The binder covered a largely nonpolar surface of a DUF3850 domain-containing protein from Tunavirinae, where a helix bearing proline, valine, phenylalanine and methionine side chains lay beside a strand and loops with more polar groups. All structures and binding effects described here came from computation rather than experiment.

Target sequence: MKRKQHDLKIEPVHFFGVQMGGKKAEFRLNDRDFQEGDVLRLREWHYGDYTGREVSVLITDVTDVTKYINRANADTHNGNNFVMLSFNILPGTLCNKVYV

Starting binder, a minibinder of 89 residues: SKYLRLFFSINKKLADLIKSGMDPDEAAEILSKVIRDSIAELKEEAGGDEEERARAQLAEDMLLDLVKMHAKHAKKHGTIAEVDPSGFQ

A model of the two together, with the target as the first chain:
């Protein structure tokens, strides 16, 4: 089974939360078939551009949370479920260079 | 989390200074000093815990860069993005 990498935009407050604040989960529409063992490459996105900072995390759990979402909203997403992605930081993947 | 509280405090203070009409570069310098002082205190609290000291240094680098990005945006547009802390328990 081949592990996939998913590039995701993340705002500065959430990026900071992942690095510093103990943020270990993301709520996402499962439009990419996220699976345990996949990598999320979290790329910081601010004021309409990538800042250059990124960190990768390993998905450790995928929990379907669709039943907790307003049914009308859940039904309008092409049959895709909503998931809570639990993860841990992959050591050594932080790039802390900001484009100037 | 103490780092998230610092993030929100810096974001709000910078926004308030810019709203008051302060030059964004001056506001950024003020907040940079606040960041360095706050991180120095966190490093003292960490003592000899090298991993926690490194984490504090990383937070300093990130916050200083964010303040610079906000100042650059405010010079062009007159405002900065503010983060609502109520969504972060």
């Amino acid at each position: 089974m081949k592990r996939k990498q998913h590039d995701l935009k993340i705002e500065p407050v959430h990026f900071f939360g992942v690095q510093m604040g103990g943020k270990k989960a993301e709520f996402r529409l499962n439009d990419r078939d996220f699976q345990e063992g996949d990598v999320l490459r979290l790329r910081e996105w601010h004021y309409g551009d990538y800042t250059g900072r990124e960190v990768s995390v390993l998905i450790t759990d995928v929990t379907d949370v669709t039943k907790y979402i307003n049914r009308a909203n859940a039904d309008t997403h092409n049959g895709n479920n909503f998931v809570m992605l639990s993860f841990n930081i992959l050591p050594g993947t932080l790039c802390n260079k900001v484009y100037v | 989390s103490k780092y998230l509280r610092l993030f929100f405090s810096i974001n709000k203070k910078l926004a308030d200074l810019i709203k008051s009409g302060m030059d964004p570069d001056e506001a950024a310098e003020i907040l940079s000093k606040v960041i360095r002082d706050s991180i120095a205190e966190l490093k003292e609290e960490a003592g000899g815990d090298e991993e926690e000291r490194a984490r504090a240094q990383l937070a300093e680098d990130m916050l200083l860069d964010l303040v610079k990005m906000h100042a650059k945006h405010a010079k062009k547009h007159g405002t900065i993005a503010e983060v609502d802390p109520s969504g972060f328990q």

The binder's first helix lay against Pro12, Val13, Phe16 and Met20 of the target. Its third helix ran from the target's Met20 and Leu94, past Arg53 and Val98, to His46 and Tyr47, and its C-terminal loop touched Tyr47, Val13 and His14. Each mutant was made from the best design so far and compared with it.

The first mutant paired M69I, in the third helix, with A81E, in the C-terminal loop, and was predicted to improve binding. Ile69 kept the methionine's contacts with the target's Thr51 and Val98 but exchanged His46 for Tyr47. Glu81 preserved a backbone hydrogen bond to Tyr47 and added a hydrogen bond to His46, although its charge came near the target's like-charged Glu11. Elsewhere, the binder's Arg55 gained a hydrogen bond to the backbone of Met20. Neither edit could be credited alone, and both were carried forward.

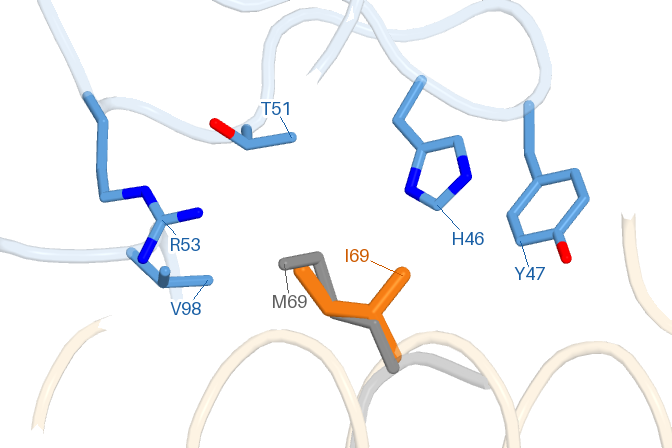
M69I beside His46, Tyr47, Thr51 and Val98, with the old side chain gray, the new one orange and target residues blue. These views use one predicted model apiece and draw its polar contacts as dashes; a bond that most other predictions lack is treated as absent in the text.

F7I, in the first helix, was predicted to impair binding severely. Phe7 had rested on the target's Pro12, Val13 and Phe16, whereas the mutant could not be placed on the target reliably. Isoleucine is nonpolar too, but is shorter and branched, and probably could not cover this patch as a flat ring did.

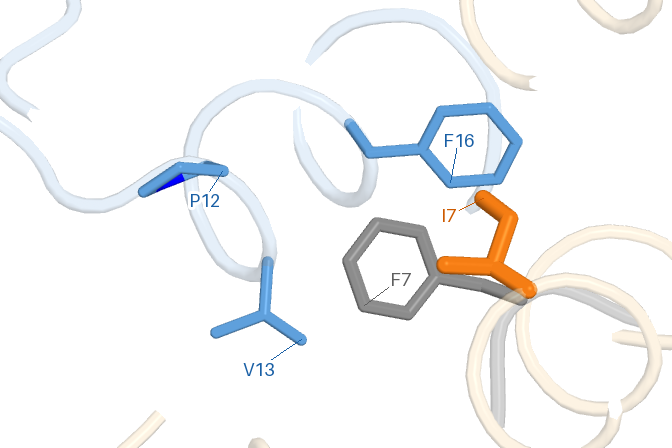
F7I, laid onto the earlier design's pose, with target Pro12, Val13 and Phe16.

With H70D, in the third helix, binding was predicted to improve. The histidine had packed against the target's Tyr47 and formed a hydrogen bond with it. Aspartate did the same and also bonded to His46, suggesting that a compact carboxylate suited these neighboring hydrogen-bond donors. The binder's Glu81 now packed against His46 as well, while Leu58 lost touch with the target's Asn96. This mutant became the best design so far.

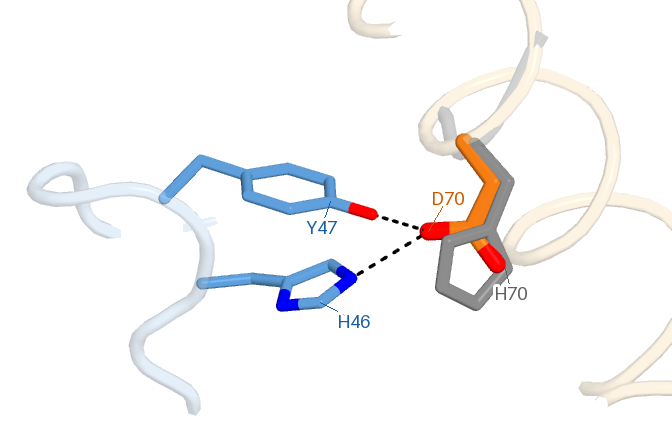
H70D with target His46 and Tyr47.

Combining F7I with I69L was predicted to impair binding greatly. Ile7 reached the target's Val13 and Phe16 but missed Pro12. Leu69 stayed on Thr51 and Val98, trading Tyr47 for His46 and Val100, and the binder's Glu81 lost its hydrogen bond to His46. The earlier result made F7I the likelier cause, but the leucine's share remained unknown.

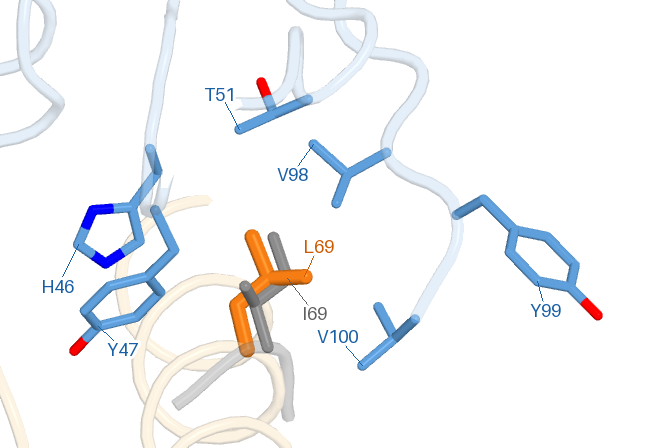
I69L among target His46, Tyr47, Thr51, Val98 and Val100.

D65V, in the third helix, was predicted to impair binding sharply. Asp65 had packed against the target's Val98, seemingly a suitable neighbor for valine, yet the mutant gave no dependable model of the complex. The contacts did not explain the loss, although valine's poor fit to helices may have contributed.

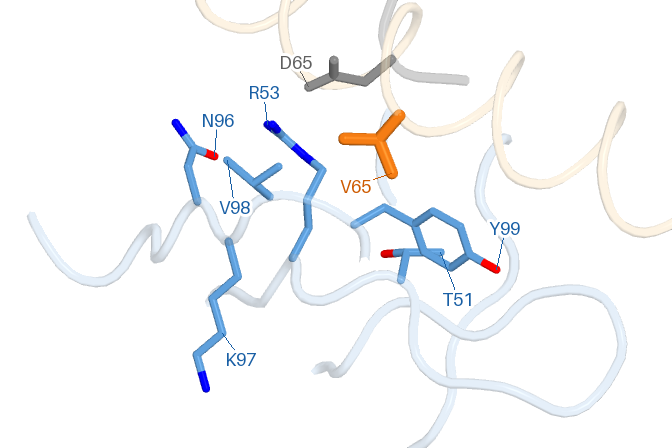
D65V near target Arg53, Asn96 and Val98.

A mutant carrying D70F and the loop edit V83F was predicted to impair binding heavily, and its position on the target was uncertain. Phenylalanine could not supply Asp70's hydrogen bonds to the target's His46 and Tyr47, and a ring may have been too bulky where Val83 had met Val13. Either edit, or both, could have been responsible.

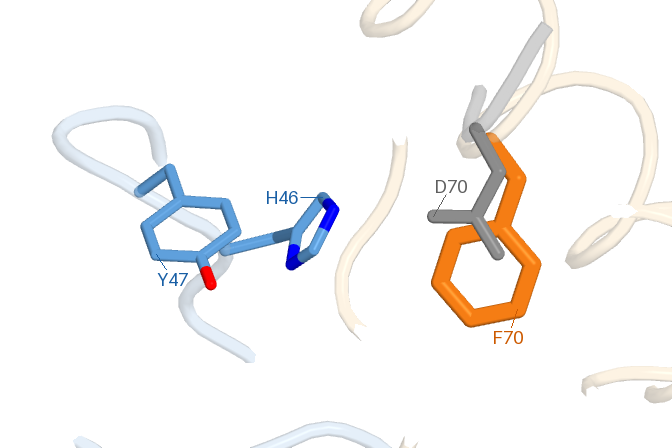
D70F with target His46 and Tyr47.

Together, Y3H in the first helix and E81Y were predicted to impair binding markedly. The binder adopted a different pose: its residue 3 left the target's Phe16 and Met20 for Pro91, and its residue 81 left His46 and Tyr47 for the target's Arg3. Losing nonpolar cover at one end and the glutamate's bond to His46 at the other may have destabilized the original arrangement, but the two effects were not separated.

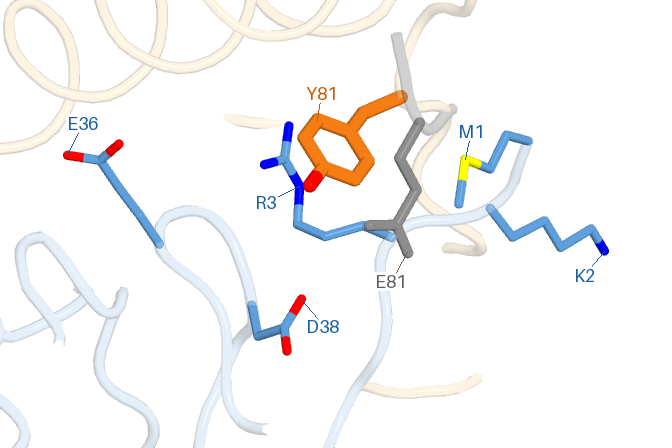
E81Y, with the old binder laid onto the new pose, near target Lys2, Arg3, Glu36 and Asp38.

L63I, in the third helix, left predicted binding essentially unchanged. Both isomers packed against the target's Phe16, which apparently accepted either shape. Elsewhere, the binder's Leu58 gained contact with Gln19 and its Phe7 slipped off Pro12. Leucine was retained.

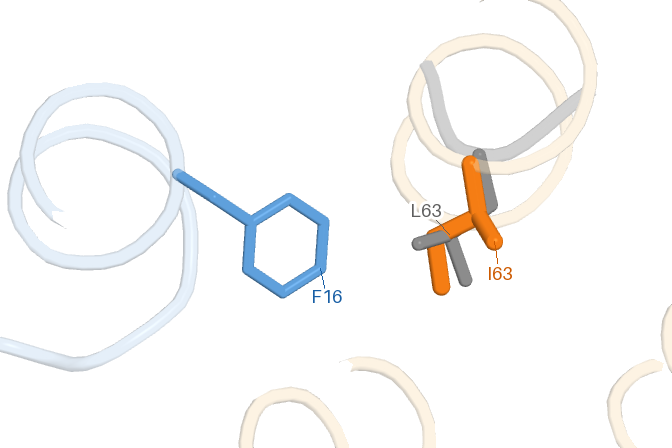
L63I against target Phe16.

Nor was L58M, earlier in the same helix, predicted to alter binding appreciably. Methionine met the target's Met20 and Leu94 just as leucine had, as might be expected of a flexible nonpolar chain of similar volume. The edit was not kept.

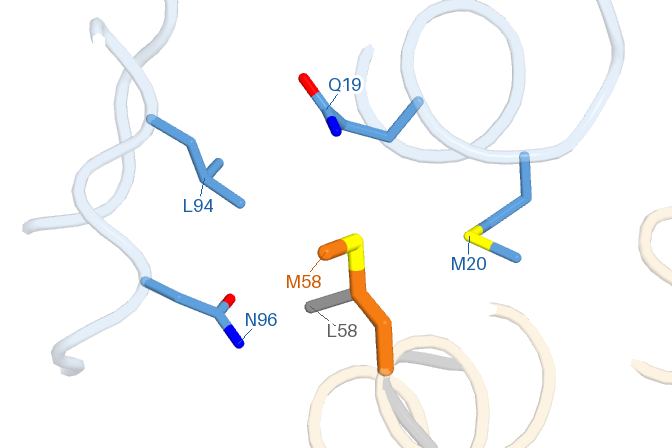
L58M with target Gln19, Met20, Leu94 and Asn96.

M62Y, in the middle of the third helix, was predicted to improve binding. Met62 had lain among the target's Phe15, Phe16, Gln19 and Arg53, with a backbone hydrogen bond to Arg53. Tyrosine preserved all of this and reached farther, forming hydrogen bonds to Glu44 and the backbone of Pro12. Its ring plausibly filled this partly aromatic pocket more completely. The binder's Leu58 meanwhile shifted from Met20 to Gln19, and the mutant became the best design so far.

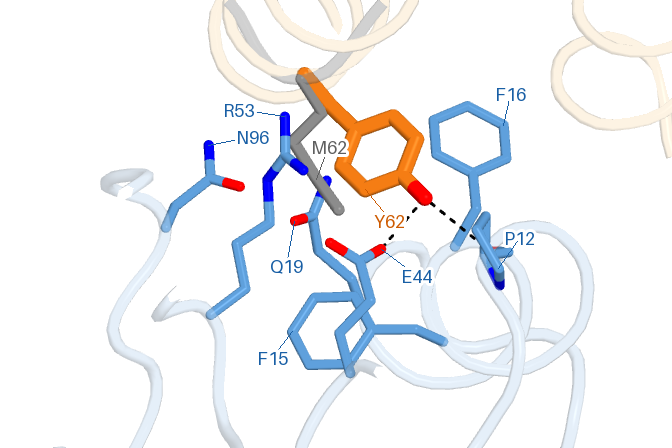
M62Y among target Pro12, Phe15, Phe16, Gln19, Glu44 and Arg53.

Removing the new hydroxyl with Y62F made little difference to predicted binding. Phe62 lost the hydrogen bonds to the target's Glu44 and Pro12 and the contact with Gln19, but packed against Pro12, Phe15, Phe16 and Arg53 and kept the backbone bond. The advantage over methionine therefore seemed to come mainly from the ring. Tyrosine stayed.

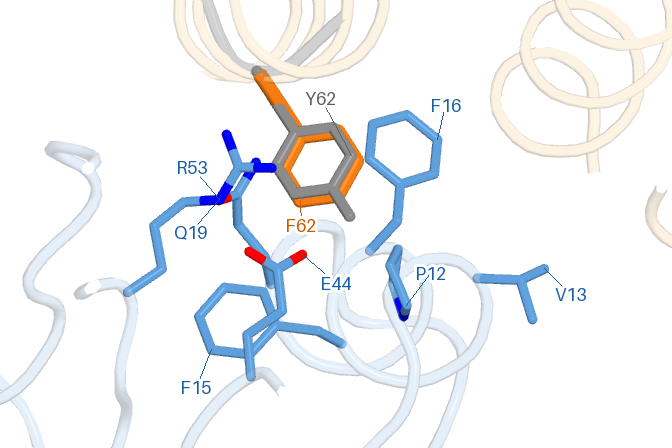
Y62F with target Pro12, Phe15, Phe16, Glu44 and Arg53.

R55L, near the start of the third helix, was predicted to be about neutral. Leucine lay against the target's Met20 as arginine had, implying that the positive charge added little. Arginine remained.

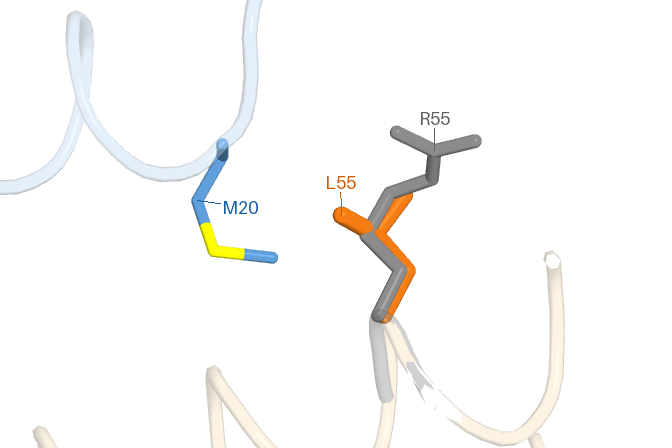
R55L beside target Met20.

The pair F7Y and L66F also left predicted binding much as it was. Tyr7 still covered the target's Pro12, Val13 and Phe16 and added a hydrogen bond to the backbone of Val13, consistent with a preference for a ring there. In the third helix, Leu66 had packed against Pro12, whereas Phe66 only grazed Pro12, His46 and Arg53. A gain and a loss may have canceled, or both edits may have been neutral; neither was adopted.

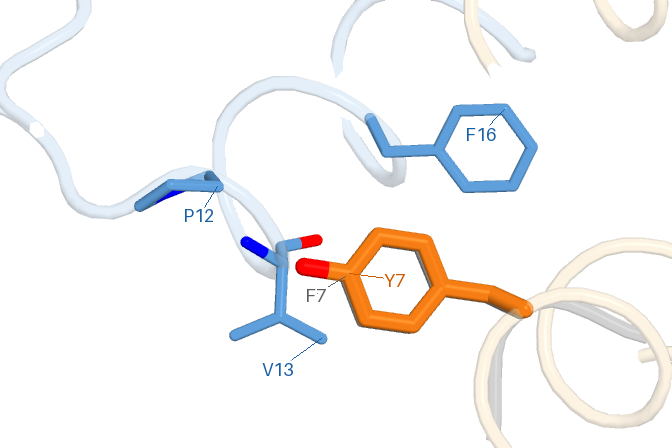
F7Y over target Pro12, Val13 and Phe16.

For R55Q, no clear change in binding was predicted. Glutamine maintained the contact with the target's Met20 and formed a hydrogen bond to its backbone, without evident benefit. Charged, nonpolar and neutral polar side chains had now served about equally here, and arginine again stayed.

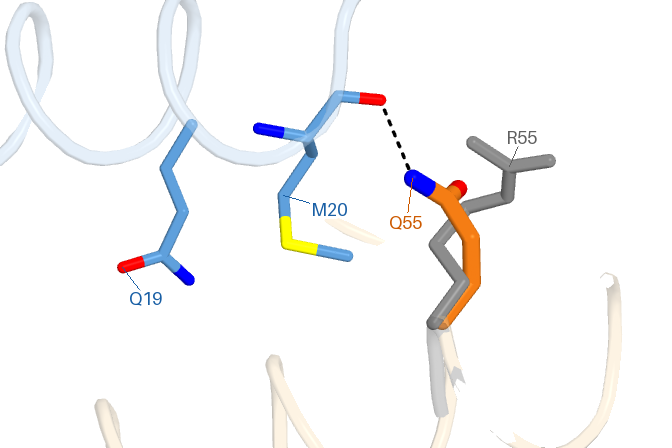
R55Q beside target Gln19 and Met20.

L58F was predicted to impair binding substantially. The ring kept leucine's contacts with the target's Gln19, Leu94 and Asn96 and added Met20, but the binder's Tyr62 lost contact with Gln19. Since methionine had been tolerated, the rigid, broader ring may have crowded the site and disturbed its neighbor, though the contacts alone hardly accounted for so large an effect.

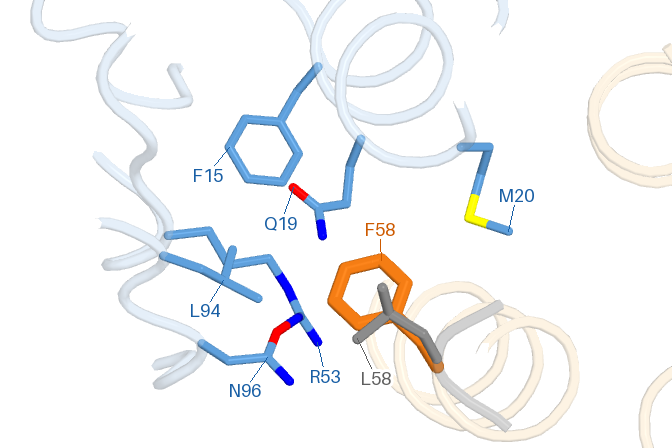
L58F among target Gln19, Met20, Leu94 and Asn96.

Y3V together with D61W, in the third helix, was predicted to leave binding about the same. Val3 still packed against the target's Phe16 and Met20, suggesting that a ring was dispensable there. Asp61 had only brushed the target's Arg53 and Asn96, and the much larger tryptophan merely skimmed Asn96. Neither edit was carried forward.

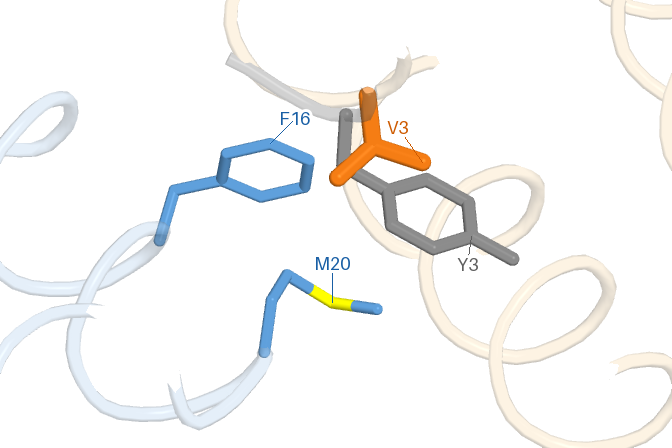
Y3V against target Phe16 and Met20.

The best design overall carried M62Y, M69I, H70D and A81E. It was predicted to bind far better than the starting design, and its interface was modeled with confidence.

Final binder: SKYLRLFFSINKKLADLIKSGMDPDEAAEILSKVIRDSIAELKEEAGGDEEERARAQLAEDYLLDLVKIDAKHAKKHGTIEEVDPSGFQ

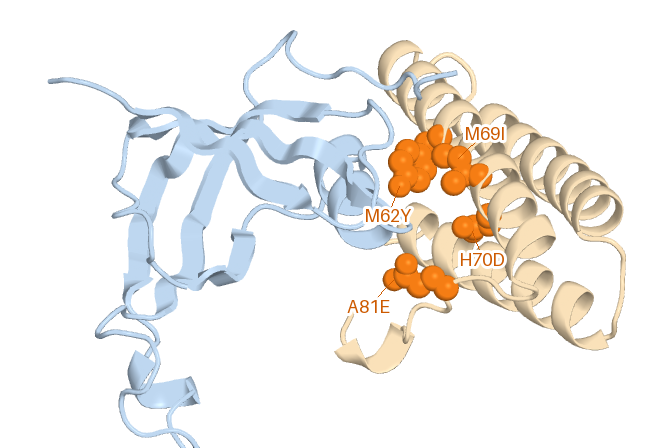
The final complex, with the target pale blue, the binder pale orange and side chains that differ from the start as orange spheres.

For this target, the predictions favored aromatic rings at two binder positions: 7, over the target's Pro12, Val13 and Phe16, and 62, in the pocket lined by Phe15, Phe16 and Arg53. Tyrosine and phenylalanine served similarly at 62, and apparently also at 7. Around the target's His46 and Tyr47, they favored aspartate at binder position 70, with isoleucine at 69 and glutamate at 81 supported as a pair. Leucine or methionine suited position 58, and leucine or isoleucine suited 63, whereas 55 accepted varied chemistry and extra bulk at 61 brought no evident gain.

The predictions argued against isoleucine at binder position 7, phenylalanine at 58 and valine in place of Asp65, and against the combinations D70F with V83F and Y3H with E81Y. On the nonpolar surface they appeared to reward a side chain of the right shape more than an additional hydrogen bond.